A nanobody against the strands of a Flavobacteriaceae cupin

The site on this quercetin dioxygenase-like cupin family protein from Flavobacteriaceae poses a mixed chemical problem. It consists mostly of strands, whose exposed backbone groups need precisely placed hydrogen-bond partners, while their side chains mingle aromatic and aliphatic surface with polar and acidic groups.

Target sequence: MVFTELNPKGNFDSWDKNKLKEIEEGNFSENIGETLFENDELILTEIILRPKERTPFRRHKNDYSCTCFTDGLMVSRNVNGQIALLRLEEGDHFNWACSGEEMVHDLENIGENTINIKILAVKK

Starting nanobody sequence: EVQLVESGGGLVQPGRSLTLSCAASGFTVRRQGFGWYRQAPGKQRELVAAIGNGITYYADSVKGRFTISRDNAKNSIYLQMNSLRPEDTALYYCAKYKSGFWFTTSIEDVEYWGQGTQVTVSS

Structure prediction before any mutation:
């Protein structure tokens, strides 16, 4: 798996005005996908993105264990100005920690495949 | 000049813990990608753990026992190794990935290697 920086300057000069408006409003959901299973300790969620589909900016407050069920090419924009190109292959797994200073980001499918990612979070 | 200097290796009994350190100089570790690789005698160098921009990866053989971390203030990367087993015996390398990656697990994206620190787990 390879995640590439697309906005090394970290500015907002090229950002779409609707995305900037979304950030300015600051009302970020903590729901990161469709809940498949939940108990007192764990939440398992699923993100399905067809080509050109995007999740809005969402707050990521937990430590997440992510598993890719498909190949995928995505863009993730962070409210701190960073933009990542996410190149994923079926079977890839990784952890994404909510310990950084800007853990509010979107996801957009820019590839030709429908993307399926399952995400496990441990409740705090 | 870019340098990566590993430390913290040694001889330990099974079940014990070690912390490996990778001190970076010539650049800041902030926003850079790193990996810990290991090589046992007669084996290929393998990725153990990787870190970049809040994202981590662990090989299945170490998941739940090892933790990679970054300390920007000390300009260092760490590998906490708990519940050590004889099969963890290897030369451990710190690796810096090329700039421009948030995160990568590809050995082909490594641009700088440390000298390595030996970890031996034996009775």
């Amino acid at each position: 798996m390879v995640f590439t920086e697309l906005n090394p300057k970290g500015n907002f000069d090229s950002w779409d005005k609707n995305k900037l408006k979304e950030i300015e409003e600051g009302n970020f959901s903590e729901n990161i996908g469709e809940t498949l299973f939940e108990n007192d300790e764990l939440i398992l969620t699923e993100i399905i993105l067809r080509p050109k589909e995007r999740t809005p900016f969402r707050r990521h407050k937990n430590d997440y264990s992510c598993t890719c069920f498909t190949d995928g090419l995505m863009v993730s924009r962070n409210v701190n100005g960073q933009i990542a190109l996410l190149r994923l292959e079926e079977g890839d797994h990784f952890n994404w920690a909510c310990s950084g200073e800007e853990m509010v980001h979107d996801l957009e499918n820019i590839g030709e495949n429908t993307i399926n990612i399952k995400i496990l979070a441990v409740k705090k | 000049e870019v340098q990566l200097v590993e430390s913290g290796g040694g001889l330990v009994q099974p079940g014990r813990s070690l912390t490996l350190s990778c001190a970076a100089s010539g650049f800041t570790v902030r926003r850079q990608g790193f990996g810990w690789y290991r090589q046992a005698p007669g084996k290929q160098r393998e990725l153990v753990a990787a870190i970049g921009n809040g994202i981590t990866y662990y090989a299945d053989s170490v998941k739940g026992r090892f933790t990679i971390s970054r300390d920007n203030a000390k300009n260092s990367i760490y590998l906490q190794m708990n519940s050590l087993r004889p099969e963890d015996t290897a030369l451990y390398y710190c690796a810096k990935y090329k700039s421009g990656f948030w995160f990568t697990t590809s050995i082909e994206d490594v641009e700088y290697w440390g000298q390595g620190t030996q970890v031996t787990v034996s009775s």

All structures and binding outcomes here are computed, and none is measured. Numbering is sequential along each chain and follows no antibody scheme.

The starting design is the first running best, and each candidate mutates the running best at that point. Its CDR2 lies along the target from His93 to Ala97, and its CDR3 along the target from Met1 to Glu5.

Ile55Met with Thr105Ile is flagged as probably far looser than the running best in predicted binding. Ile55 rests against target Phe3, Phe94 and Trp96, while Thr105 touches target Met1 and pairs with its backbone. The candidate has no reliable pose, so its new contacts are unknown. Flexible methionine may fit the aromatic cluster poorly, or the lost hydroxyl may matter.

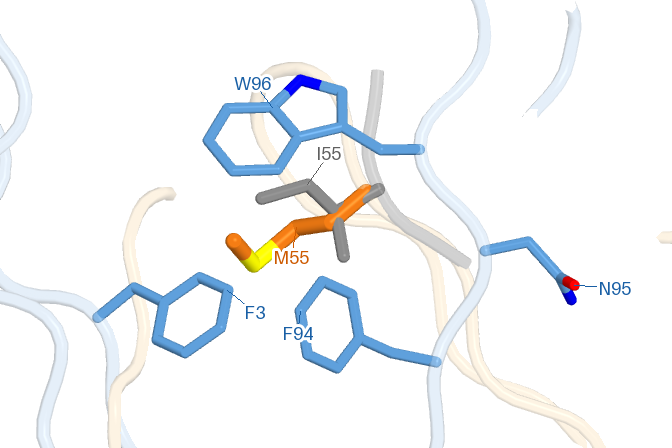
Ile55Met is overlaid on the earlier pose near target Phe3, Phe94 and Trp96, with the old side chain gray, the new one orange and target residues blue. These views use one predicted model apiece and draw its polar contacts as dashes; the description keeps to bonds found in a majority of the models.

The Trp102His and Phe103Ile candidate is predicted to bind far less tightly than the running best. Both original residues pair with the backbone of target Phe3. Trp102 also covers target Phe3, Glu5, Gln82, Ala84 and Trp96 and hydrogen-bonds to Glu5, while Phe103 lies against target Met1 and Phe3. No dependable pose emerges, perhaps because too much nonpolar contact goes at once.

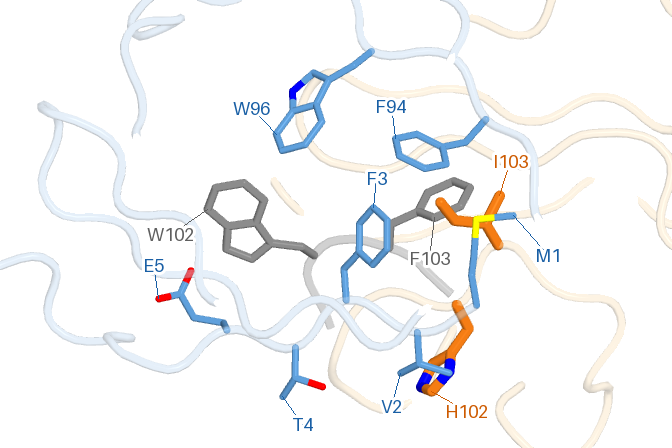
Trp102His and Phe103Ile are overlaid on the earlier pose beside target Met1, Phe3 and Glu5.

Relative to the running best, Gly54Met makes the modelled interaction far weaker. Gly54 forms a backbone hydrogen bond with target Ala97, and the mutant cannot be placed with confidence. A long side chain may be hard to accommodate where the two backbones meet.

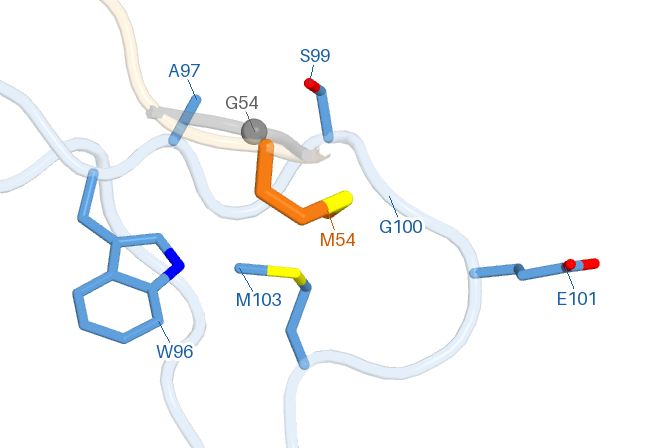
Gly54Met is overlaid on the earlier pose near target Trp96, Ala97 and Met103.

It would seem that Tyr57His with Trp102His leaves predicted affinity far lower. Tyr57 originally leans on target Met1, and Trp102 on the patch around target Phe3. Histidine is smaller and more polar than either, which could weaken both loops' packing, though the resulting pose is too uncertain to tell.

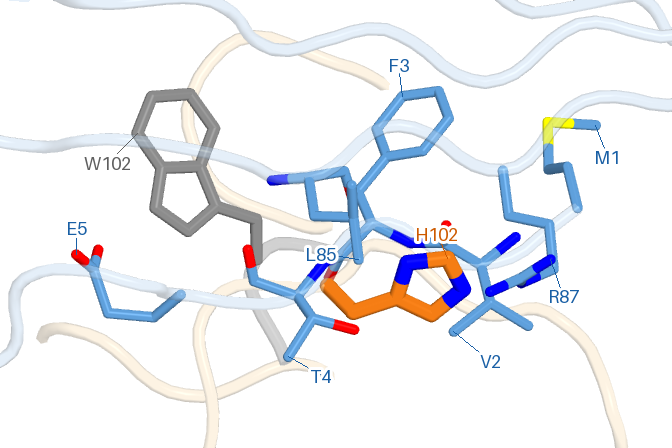
Trp102His is overlaid on the earlier pose along target Met1 to Glu5.

Gly54Tyr with Tyr58Thr is flagged as probably much looser in predicted binding. The original residues hydrogen-bond through their backbones to target Ala97 and His93, respectively. Neither bond can be confirmed in the candidate, where a bulky ring at position 54 might displace CDR2.

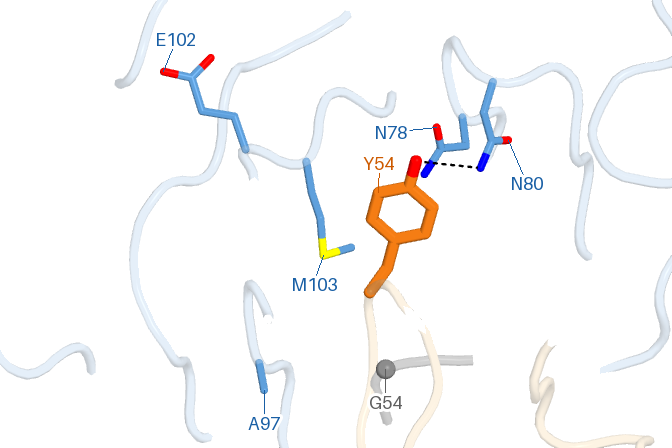
Gly54Tyr is shown with target Asn78, Asn80, Ala97 and Met103.

The Thr56Trp and Phe101Ala candidate is expected to bind less tightly than the running best. Thr56 hydrogen-bonds to target Asn95 through both backbone and side chain, and Phe101 contacts target Val2. Tryptophan may crowd the paired strands and alanine may offer too little surface, but no trustworthy pose separates these possibilities.

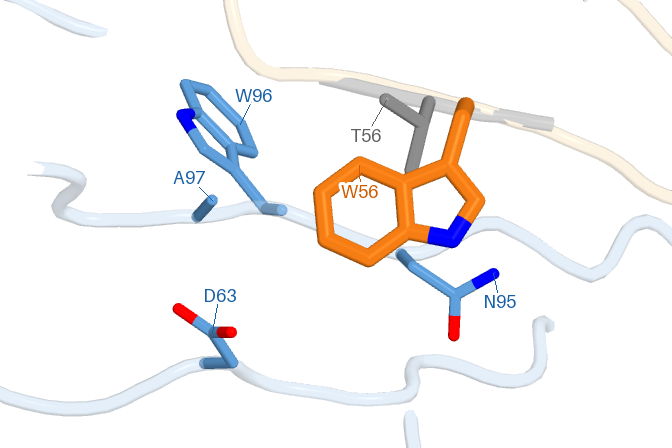
Thr56Trp is shown with target Asp63, Asn95 and Trp96.

Relative to the running best, Arg30Lys with Trp102Pro makes the computed interaction far weaker. Arg30, in CDR1, has no consistent target contact, so suspicion falls on proline. It lacks the amide hydrogen used in strand pairing and could disrupt the bonding to target Phe3, although the candidate's placement is unresolved.

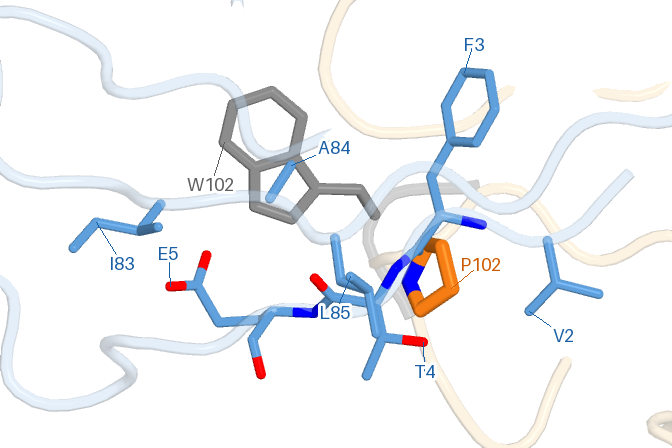
Trp102Pro is overlaid on the earlier pose near target Phe3, Glu5 and Ala84.

Thr56Asn appears to leave predicted affinity far lower. This mutation alone turns a defined pairing with target Asn95 into an uncertain pose. Asparagine can also hydrogen-bond, so polarity seems insufficient here. Threonine's compact, branched shape, which favors an extended backbone, may be part of what suits the position.

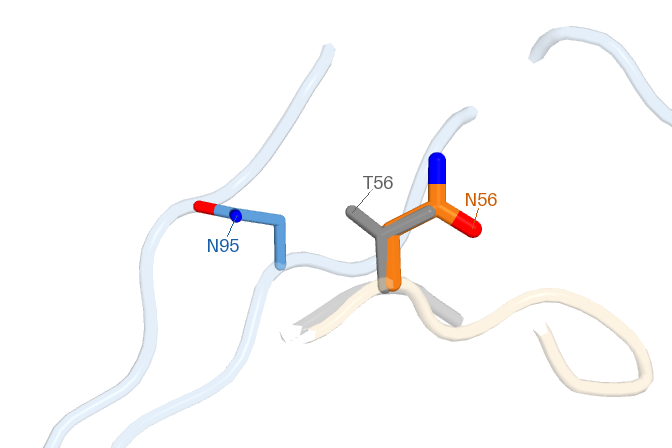
Thr56Asn is overlaid on the earlier pose beside target Asn95.

Phe101Asn with Trp102Arg is flagged as probably far looser in modelled binding. Two aromatic residues that cover target Val2, Phe3 and Ala84 become strongly polar, and no convincing pose remains. Arginine could in principle pair with target Glu5, but that apparently does not make up for the lost nonpolar contact.

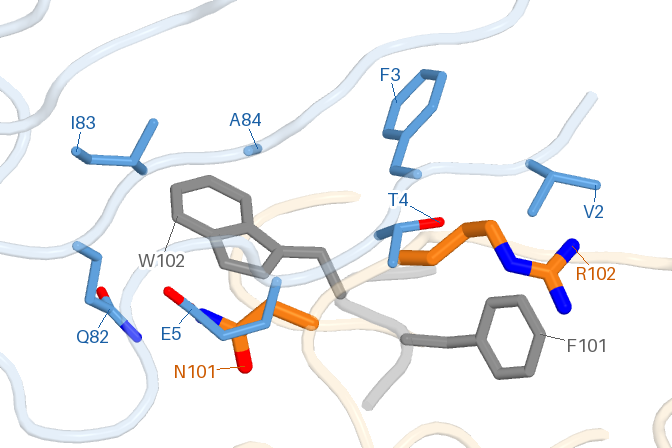
Phe101Asn and Trp102Arg are overlaid on the earlier pose near target Val2, Phe3 and Glu5.

The Gly54Lys candidate is predicted to bind much less tightly than the running best. The backbone bond to target Ala97 gives way to an unsettled pose. Charged lysine fares like neutral methionine, which suggests that their shared length is the difficulty.

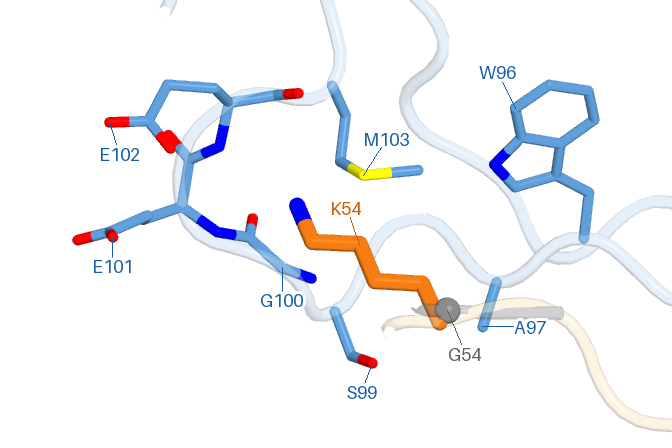
Gly54Lys is overlaid on the earlier pose near target Ala97, Glu101 and Glu102.

Relative to the running best, Gly54Gln with Trp102Tyr makes the predicted interaction far weaker. The original bonds to target Ala97, Phe3 and Glu5 cannot be traced in this poorly defined complex. Glutamine is another long side chain at position 54, and tyrosine repositions the polar group at 102, so either could be responsible.

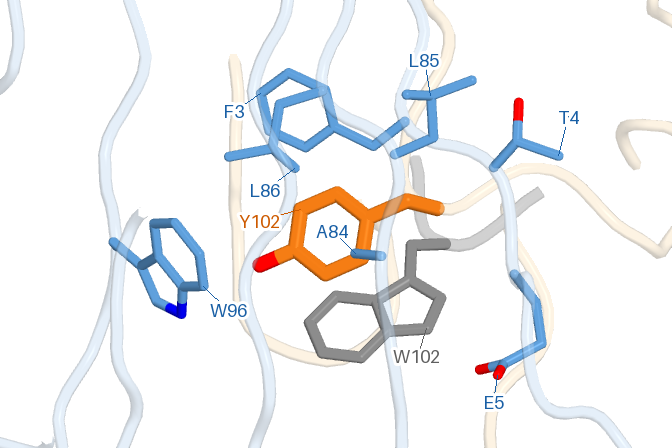
Trp102Tyr is overlaid on the earlier pose near target Phe3, Glu5 and Ala84.

It would seem that Phe101Ile leaves predicted affinity higher. Phenylalanine lies against target Val2, whereas isoleucine only grazes target Val2 and Phe3, so the contacts do not explain the gain. Isoleucine's preference for strand conformations may help shape CDR3 for pairing. The mutation is carried forward in the new running best.

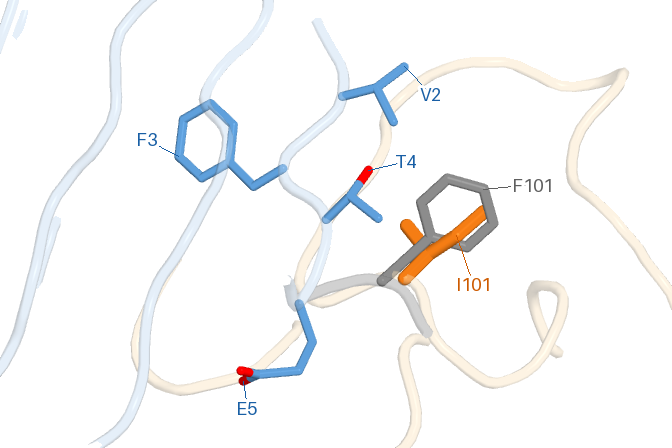
Phe101Ile is shown along target Val2 to Glu5.

Ile55Leu with Thr56Val is flagged as probably far looser than this running best in predicted binding. Leucine moves the branch point of the side chain facing target Phe3, Phe94 and Trp96, and valine removes the hydroxyl that bonds to target Asn95. These modest changes leave no reliable pose, suggesting a closely specified fit at one or both positions.

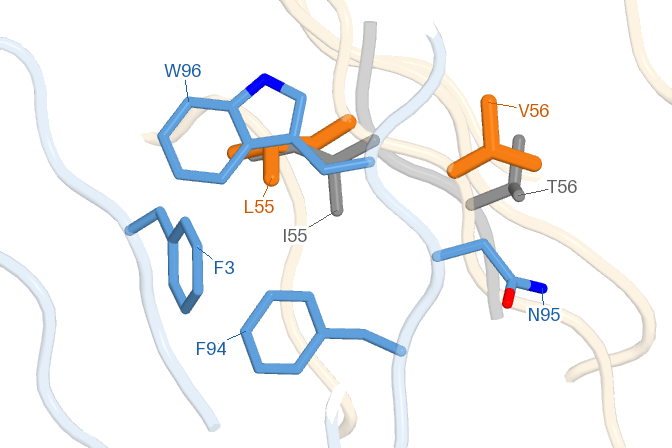
Ile55Leu and Thr56Val are shown with target Phe3, Phe94, Asn95 and Trp96.

The Gly54Ile and Phe103Trp candidate is computed to bind far less tightly than the running best. Isoleucine adds branched bulk where glycine meets target Ala97, and tryptophan enlarges the ring lying against target Met1 and Phe3. Either could push the backbones apart, but the new contacts are undetermined.

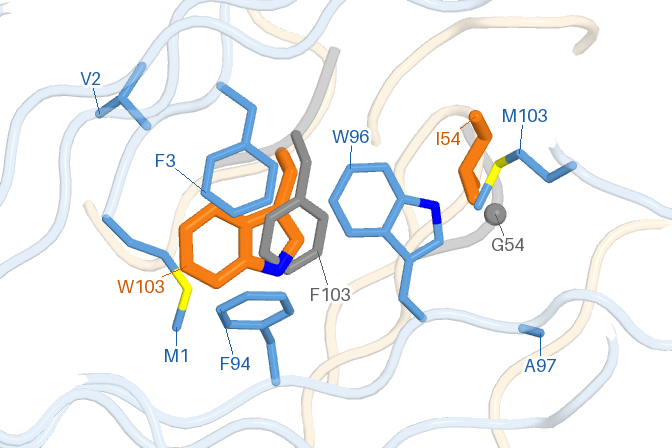
Gly54Ile and Phe103Trp are overlaid on the earlier pose near target Met1, Phe3 and Ala97.

Relative to the running best, Arg31Lys with Trp102Tyr makes the modelled interaction much weaker. Arg31, in CDR1, makes no lasting contact, while Trp102 now touches target Phe3, Thr4, Glu5, Gln82 and Ala84. Tyrosine is the likelier cause, perhaps because its hydroxyl sits poorly on this patch, although the pose is uncertain and an indirect effect of lysine remains possible.

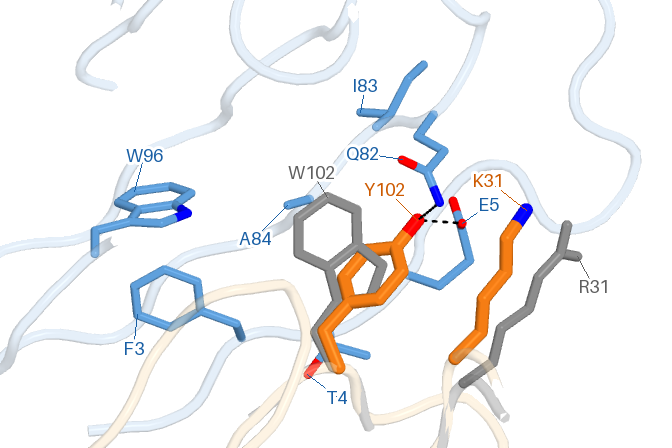
Trp102Tyr and Arg31Lys are shown with target Phe3, Glu5, Gln82 and Ala84.

Gly54Asn with Thr104Ser appears to leave predicted affinity higher. Asn54 keeps the backbone bond to target Ala97, rests against that residue and adds a side-chain hydrogen bond to its backbone. A short amide may thus find a partner where longer or bulkier groups cannot fit. Ser104 only brushes target Met1 and Val2, where threonine sits firmly against Val2.

Elsewhere, binder Ile101 settles onto target Val2, Thr56 loses its side-chain bond to target Asn95, and Trp102 loses its bond to target Glu5 and its contact with Gln82. Neither mutation is tested alone, and both pass into the running best.

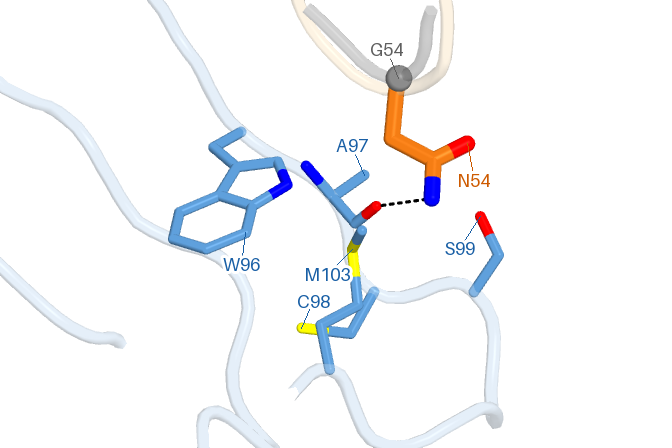
Gly54Asn is shown with target Trp96, Ala97, Cys98 and Met103.

Tyr57Ser with Trp102Leu is flagged as probably tighter than the running best in predicted binding. Tyr57 at this stage leans on target Met1 and His93, whereas Ser57 hydrogen-bonds to the backbone of target His93 and touches Phe94. Leu102 retains tryptophan's backbone bond to target Phe3 and its packing against Phe3, Thr4, Glu5 and Ala84, and binder Ser104 gains contact with target Val2. A wholly nonpolar side chain on a backbone free to pair seems to suffice at 102. The gain cannot be assigned to either mutation, and both are kept.

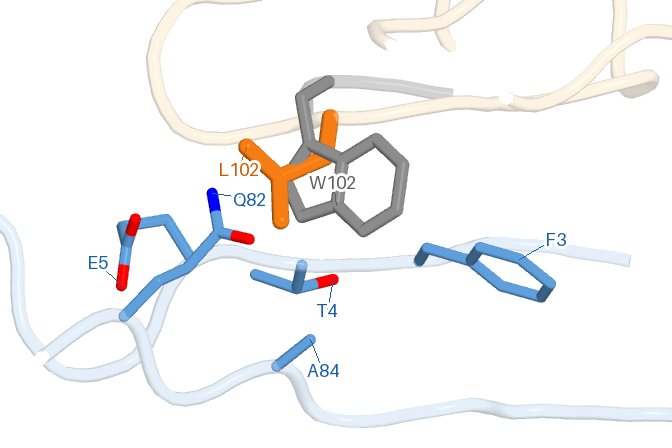
Trp102Leu is shown with target Phe3, Thr4, Glu5, Gln82 and Ala84.

The best design overall combines Gly54Asn, Tyr57Ser, Phe101Ile, Trp102Leu and Thr104Ser. It is predicted to bind far better than the starting nanobody, and its interface is modelled with confidence.

Final sequence: EVQLVESGGGLVQPGRSLTLSCAASGFTVRRQGFGWYRQAPGKQRELVAAIGNNITSYADSVKGRFTISRDNAKNSIYLQMNSLRPEDTALYYCAKYKSGILFSTSIEDVEYWGQGTQVTVSS

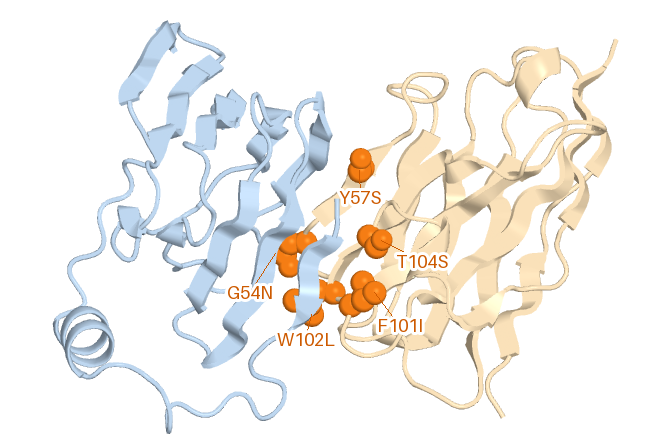
The final complex has the target in pale blue and the binder in pale orange, with side chains that differ from the start as orange spheres.

The predictions favor a binder that pairs its backbone with two stretches of the target. In CDR2, Asn54 and Thr56 bond to target Ala97 and Asn95. In CDR3, Gly100 bonds to target Glu5, Leu102 and Phe103 to target Phe3, and Thr105 to target Met1. Short polar side chains supplement this pairing by reaching the target's backbone: asparagine at 54, serine at 57 and threonine at 105.

The favored packing comes from binder Ile55 against target Phe3, Phe94 and Trp96, Ile101 and Ser104 against target Val2, Leu102 between target Phe3 and Ala84, and Phe103 against target Met1 and Phe3. Branched aliphatic residues serve at 101 and 102, so neither position needs an aromatic ring.

The predictions argue most directly against long side chains at binder position 54 and asparagine at 56. With less certainty, because the evidence comes from paired mutations, they also disfavor bulky groups at 54, histidine, arginine, tyrosine or proline at 102, and the replacements tried for Ile55 and Phe103.